# Mutations in a minibinder against an ART-PolyVal-like protein

The target was an ART-PolyVal-like domain-containing protein from Phyllobacterium.

Target sequence: MSTFTLILCHGTDADFRGFNFSECNDSGAFGRGFYFSNDMELERQYSNGLDPVVAKVTLQNPYVLDKRLSYDEWIAATRIFRPIEHARERLIGLGYDGVLLLQDSYVEVVAFYPRQIQSFDRSPDLAIPDTRKRNTPPLLKLRSLLGRFRTYPSS

Starting binder: MSEEKYKKLKAKAKEIKKKILIVLLQMLKLFKKYFKNNEDLYEEAKEEVNKAKELLKKVDVDDPEDGLAKLNFIIFFAMDIIDKFQKKI

Backbone model:
Amino acid sequence: MSTFTLILCHGTDADFRGFNFSECNDSGAFGRGFYFSNDMELERQYSNGLDPVVAKVTLQNPYVLDKRLSYDEWIAATRIFRPIEHARERLIGLGYDGVLLLQDSYVEVVAFYPRQIQSFDRSPDLAIPDTRKRNTPPLLKLRSLLGRFRTYPSS
Amino acid sequence: MSEEKYKKLKAKAKEIKKKILIVLLQMLKLFKKYFKNNEDLYEEAKEEVNKAKELLKKVDVDDPEDGLAKLNFIIFFAMDIIDKFQKKI
């Protein structure tokens, strides 16, 4: 088992006062849960003009998908999420408390429990840079656009 | 899976497949511009984008859970192409 503690962001346009299970994302690629990433540009797009929520997220035993998976290995590793509406229950039954996606510079987390989210704030004094005010290179704009295709926030 | 949920997932997969192709084509356009004076580097980038395009062709959106899993790989594969070649500009 490997414990992970990460500072990540979560884009939402809701009046957010805390994480509870009724507010988790049902439409995500890895099933129901609380979705976070380290891509501020992507998460800002979910926030509809608000700064994303920045949170300290802890995973005690995540199901890990890392960059070294080949296409065939990815397809095999992601079968655990099908059918998607039962993915969280299935992974919890196997002892996982979330999903951890590791790429070269992109990190995504799905937390299955609100208690894994230890601190959070929309505060503009966060360590994650605000890229909306920068001259983002065109390729990096496409990178964020690709991330946007994966999920829509639940209600 | 309910019929309503199946219909929504199928529509999502179809939309994502189309949007990924558009982004892959824009990536090629940018790589051609950035690497116009380095044919070997451009051909390397083009080969990687073409791998993503071939994987995209094989995605069956009528099986949307399988299709979405494949589309997610292709998204991350494309993001990694960007990360790799952005460093070489």

All structures were predicted, and every binding outcome was computed from their interfaces rather than measured.

## The end of binder helix 3

Trial 1 introduced D80Y/D83F. Binder D80 lay near the like-charged target D104, while binder D83 formed a hydrogen bond with target S105 and a salt bridge with target R143. The pair was predicted to destabilize the complex. Y80 rested against target Q103, F83 only grazed its former partners, and contacts with target S70, W74 and R82 were lost further along the helix. Those wider losses may have outweighed the relief of charge repulsion.

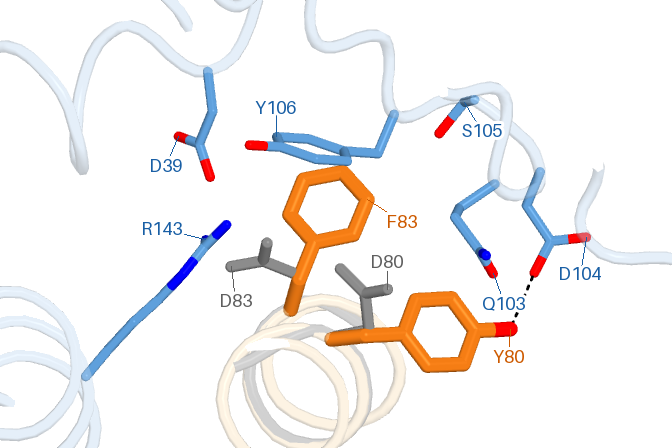
D80Y/D83F near target Q103, D104, S105 and R143, with the old binder overlaid on the new pose, old side chains in gray, new ones in orange and target residues in blue. These views use one predicted model apiece and draw its polar contacts as dashes; some don't hold up in repeat predictions, and the text doesn't count them.

Trial 2 applied I82S/D83W to the starting design, where I82 contacted target L139, L142 and R143, and D83 held target S105 and R143. The modelled interaction got stronger, and this design became the baseline. S82 made only marginal contact with target L139, as did W83 with target D104. These contacts did not explain the gain, although the salt bridge to target R143 was evidently dispensable.

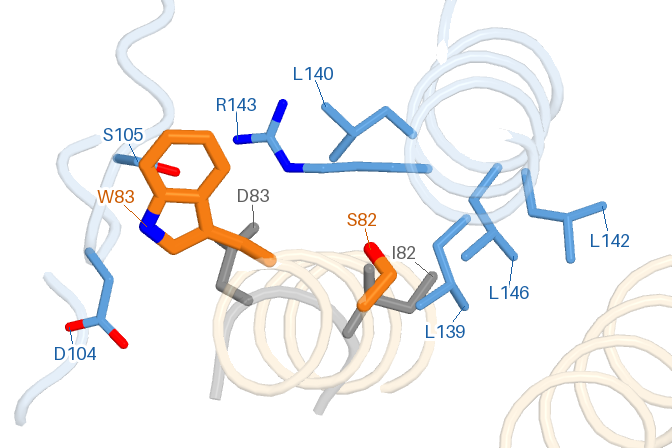
I82S/D83W beside target D104, S105, L139, L142 and R143.

In trial 3, K14E/Q86Y replaced a helix 1 lysine with no stable target partner and a glutamine that skimmed target L139. The combination was predicted to be strongly deleterious. E14 stayed free of the target, while Y86 lay against target K133, R134 and T136 and hydrogen-bonded to the R134 backbone. The bulky ring may have been costly to accommodate, but the contacts gave no clear cause.

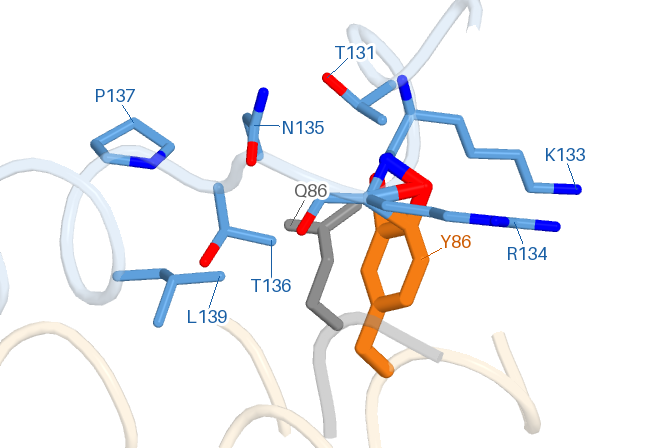
Q86Y with target K133, R134, T136 and L139.

## The middle of binder helices 1 and 3

Trial 4 tested V23W/F73I. In helix 1, V23 touched target L142; in helix 3, F73 sat against target S70, Y71 and W74. The modelled interaction became much weaker. The binder shifted, with W23 reaching target L139 as well as L142, and I73 exchanging target S70 for I75. Helix 1 lost contacts with target P138, T151 and P153. Either added bulk at 23 or loss of the flat ring at 73 could have unsettled the fit.

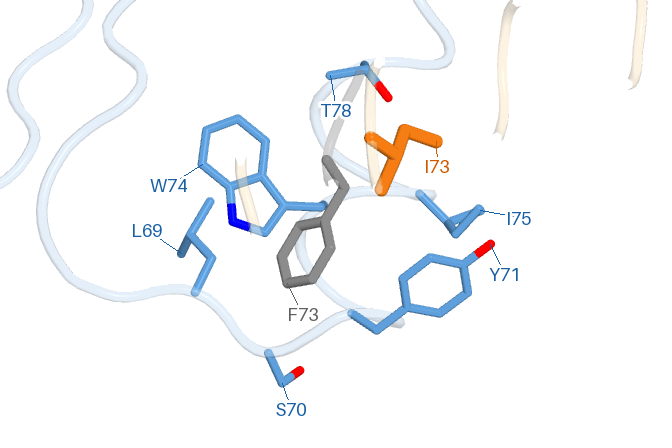
F73I next to target S70, Y71, W74 and I75.

Trial 5 combined L30V/F73W/M79E/S82E. L30 had contacted target P138, and F73 target S70, Y71 and W74. M79 had brushed target R143 and L146, and S82 target L139. A large destabilization was predicted. In a shifted pose, V30 and E82 met target L139, W73 added a hydrogen bond to the target L69 backbone, and E79 bonded to target Q103 and R143. Helix 1 again lost target T151 and P153. Placing carboxylates against leucines may have cost more in lost hydration than the new polar bonds returned.

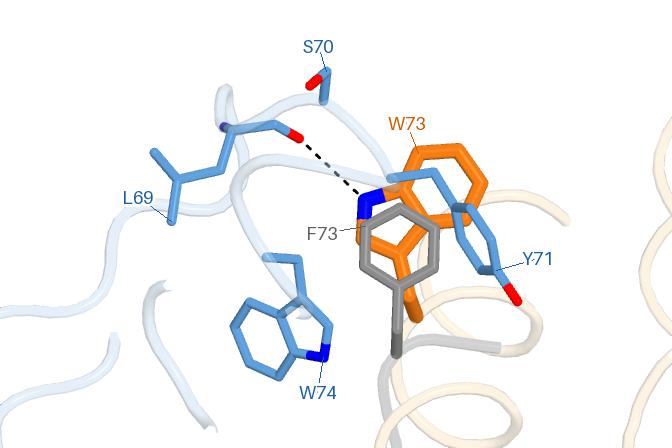
F73W among target L69, S70, Y71 and W74.

Trial 6 made A69V/F76D. A69 had a backbone hydrogen bond to target W74, and F76 nestled among target W74, L101, Q103 and Y106. These mutations were predicted to be very harmful. V69 lost the hydrogen bond and kept only glancing contacts, while D76 formed salt bridges with target K67 and R150. Ion pairs were probably a poor substitute for a ring covering a largely hydrophobic patch, though V69 may have contributed.

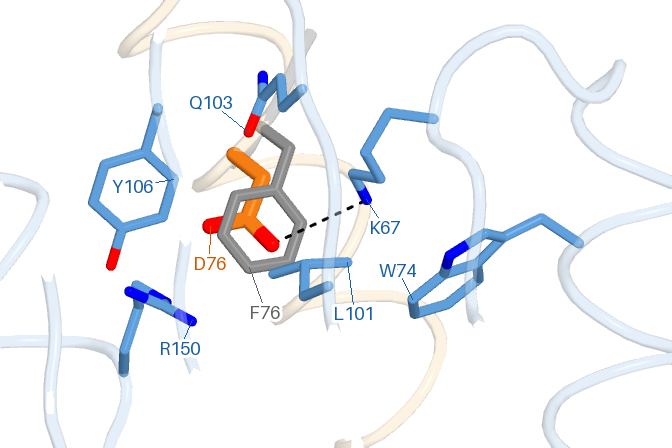
F76D with target K67, W74, L101, Q103, Y106 and R150.

## The interface edges and the length of helix 3

Trial 7, L30R/E65D, changed a leucine touching target P138 and a glutamate lying against target R82, near the like-charged target E85. The computed interaction weakened sharply. R30 scarcely reached target T136, D65 contacted target R82 and P83, and the binder moved, losing contacts with target T151, Y152 and P153. Removing a nonpolar contact or shortening the acidic side chain could each have prompted the movement.

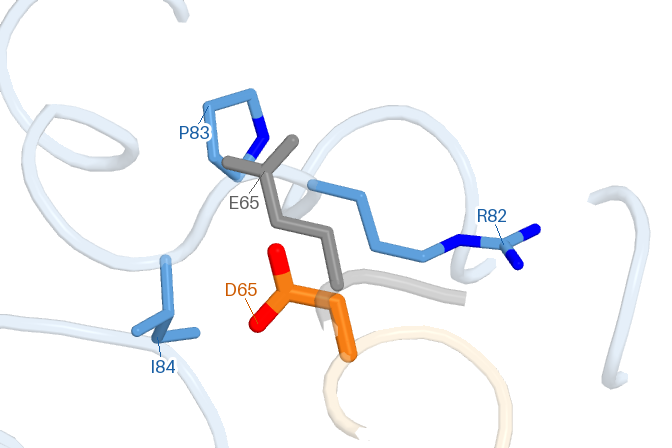
E65D beside target R82, P83 and I84.

In trial 8, I75D/D80N replaced an isoleucine resting on target L146 and F149 and the aspartate near target D104. The result was predicted to be highly deleterious. The binder could not be placed reliably, so no new contacts could be assigned. A charge facing two hydrophobic side chains was the likelier cause, although it was not tested alone.

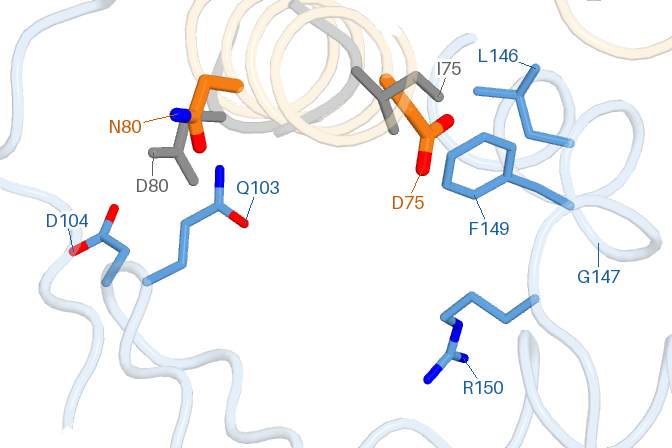
I75D/D80N with target Q103, D104, L146 and F149.

Trial 9 introduced K14E/N72M/W83N/Q86V. K14 had no stable partner, N72 contacted target W74, and W83 and Q86 lightly touched target D104 and L139, respectively. The set was predicted to stabilize the complex and was carried forward as the baseline. M72 spanned target F30, W74 and F149, V86 met target T136, N83 made only faint contacts, and E14 remained unengaged. Binder E65 also gained target P83 and no longer lay close to target E85. A flexible, nonpolar methionine linking these aromatic residues was a plausible source of the gain, but its contribution was not isolated.

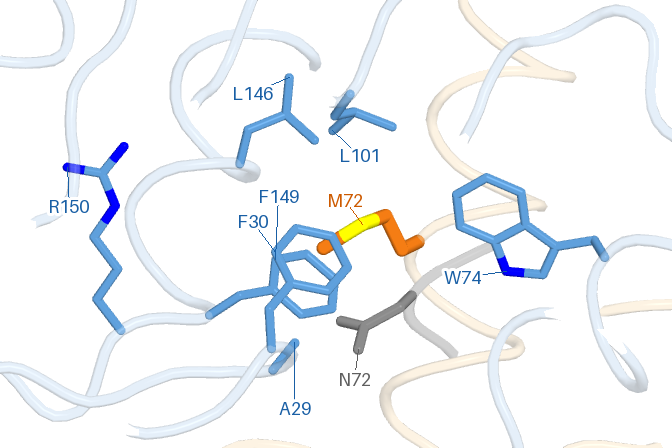
N72M among target F30, W74, L101, L146 and F149.

## The periphery on helices 1 and 2

Trial 10 tested K18N/K57D, at lysines that made no lasting contact with the target. The change was predicted to be neutral, and the baseline was retained. Neither new residue engaged the target, which probably explained the tolerance of altered charge.

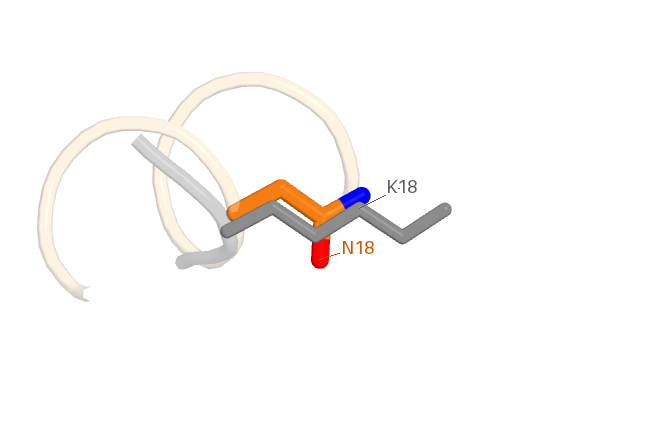
K18N, with no target residue near enough to be drawn.

## The surfaces around target W74 and F149

Trial 11 made K70V/F76A. K70 had lain along target Y71 and I75, and F76 against target W74, L101, Q103, Y106 and L146. The modelled interaction got far weaker. V70 kept the lysine's partners, but A76 retained only target L101 and Y106. The binder shifted, and helix 1 lost contacts with target P138, K141 and R148. A methyl group probably could not fill the space left by the ring, consistent with trial 6.

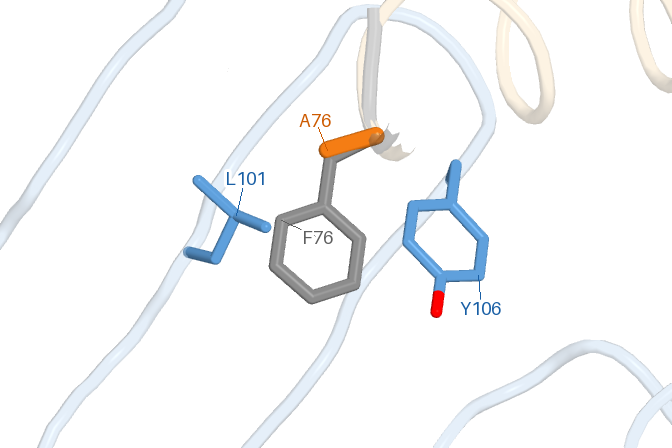
F76A near target L101 and Y106, with the old binder overlaid on the new pose.

Trial 12 combined K12E/I16T/L68W/I75F. K12 had hydrogen-bonded to the target R148 backbone, I16 had touched target R148 and F149, and L68 target F149. Binder I75 had contacted target L142, L145, L146 and F149. Together the mutations were predicted to be harmful. E12 formed a salt bridge and T16 a hydrogen bond with target R148, W68 added target R148 and P153, and F75 kept the isoleucine's partners. However, binder E65 lost its hold on target P83 and I84. The larger aromatic residues may have crowded target F149 and disturbed the nearby fit.

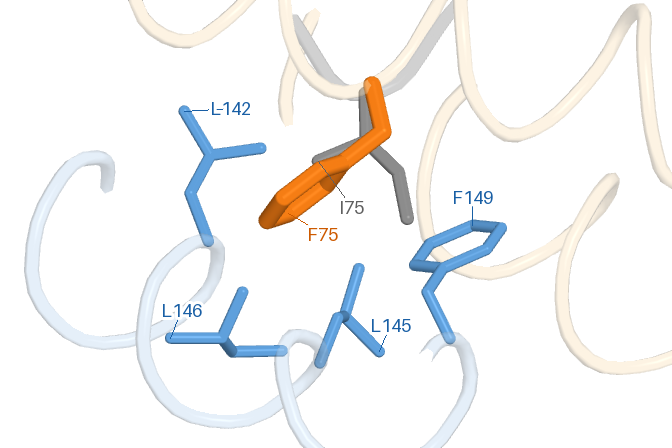
I75F against target L142, L145, L146 and F149.

Trial 13 tested K19I/F73L/I75M/D80A. K19 had touched target L145 near the like-charged target R148, and D80 had grazed target K67. F73 had covered target S70, Y71 and W74, and binder I75 the target's L142, L145, L146 and F149. A weaker interaction was predicted. I19 contacted target K141 and L145, and A80 skimmed target D104, but L73 lost target S70 and M75 lost target L142. Side-chain shape therefore seemed to matter even when hydrophobic character was preserved.

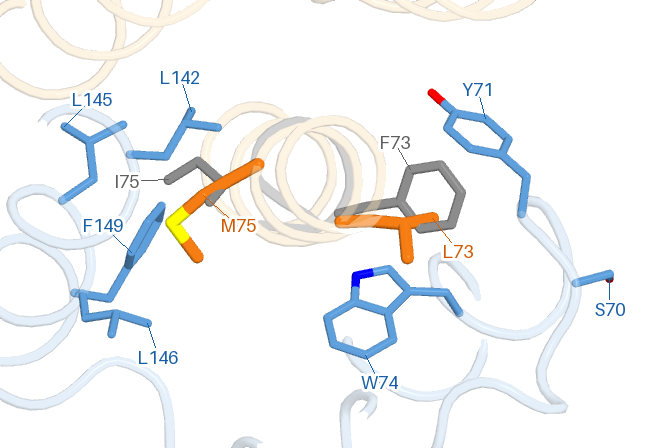
F73L/I75M with target S70, Y71, W74, L142, L145, L146 and F149.

In trial 14, L30F/K70I/M72D/I75L altered a leucine just reaching target P138, the lysine along target Y71 and I75, the methionine spanning target F30, W74 and F149, and the isoleucine on the target's leucine-rich helix. This was predicted to destabilize the complex greatly. F30 contacted target T136 and P138, and I70 kept the lysine's partners. D72, however, only brushed target A29 and Y152, and L75 lost target L142 and F149. Thinner hydrophobic packing at the centre probably outweighed the added contact at the edge.

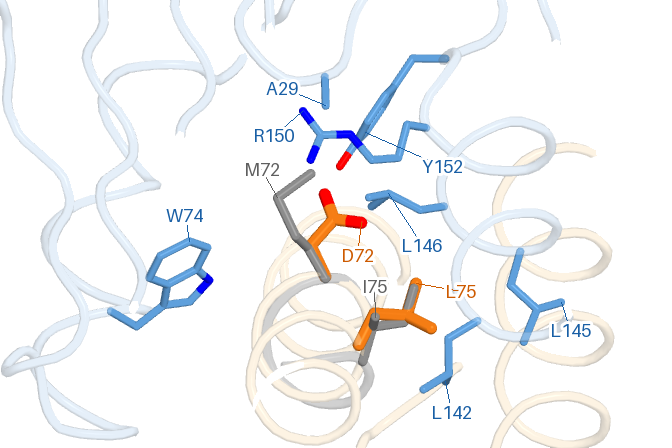
M72D/I75L near target A29, W74, L142, L145, L146 and Y152.

Trial 15 introduced M72N/F73E/F76D/F77M. M72, F73 and F76 had surrounded target W74 and between them reached target F30, Y71, L101, Y106 and F149, while F77 had no stable partner. The mutations were predicted to be severely deleterious. The binder adopted a different pose, in which N72 met target R150 and T151, D76 formed salt bridges with target R82 and R150, and neither E73 nor M77 held a contact. Making the central face polar and charged probably removed the basis of the original pose.

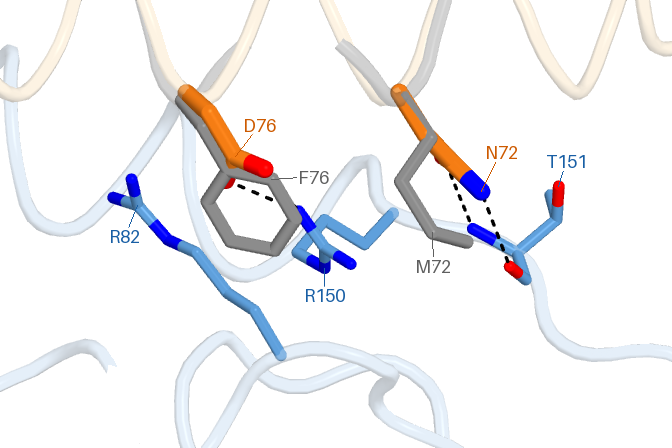
M72N/F76D with target R82, R150 and T151, with the old binder overlaid on the new pose.

## The interface as a whole

The best design came from trial 9 and carried K14E/N72M/I82S/D83N/Q86V relative to the start. Its modelled interaction was much stronger than that of the starting binder, and its interface was predicted with confidence.

Final binder: MSEEKYKKLKAKAEEIKKKILIVLLQMLKLFKKYFKNNEDLYEEAKEEVNKAKELLKKVDVDDPEDGLAKLMFIIFFAMDISNKFVKKI

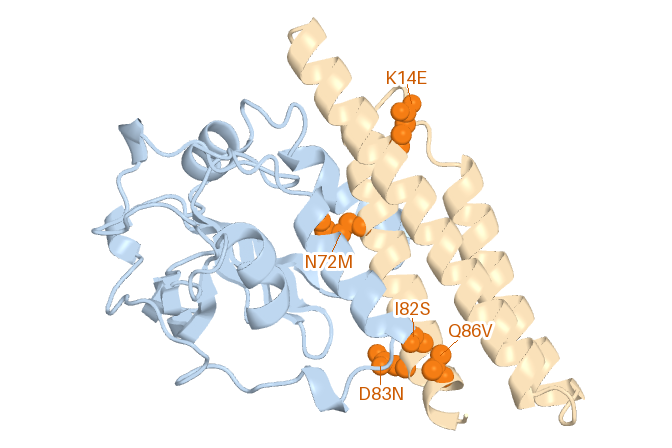
The final complex, with the target in pale blue, the binder in pale orange and side chains that differ from the start as orange spheres.

The predictions favored a closely fitted hydrophobic face on binder helix 3. This meant methionine at 72 across target F30, W74 and F149, phenylalanine at 73 against target Y71 and W74, isoleucine at 75 on target L142, L145, L146 and F149, and phenylalanine at 76 among target W74, L101 and Y106. Binder I16, V23 and M79 extended this nonpolar surface, while binder E65 and D66 engaged the target loop around R82. At the end of helix 3, the favored design had modestly sized serine, asparagine and valine at 82, 83 and 86.

Because mutations were always grouped, preferences at single positions remained inferences. The predictions disfavored designs with acidic residues at binder 72, 73, 75, 76 or 79, alanine at 76, large aromatics at 23, 68 or 86, and even the hydrophobic substitutes tried at 73 and 75. They favored preserving the central packing over adding salt bridges or hydrogen bonds at its expense.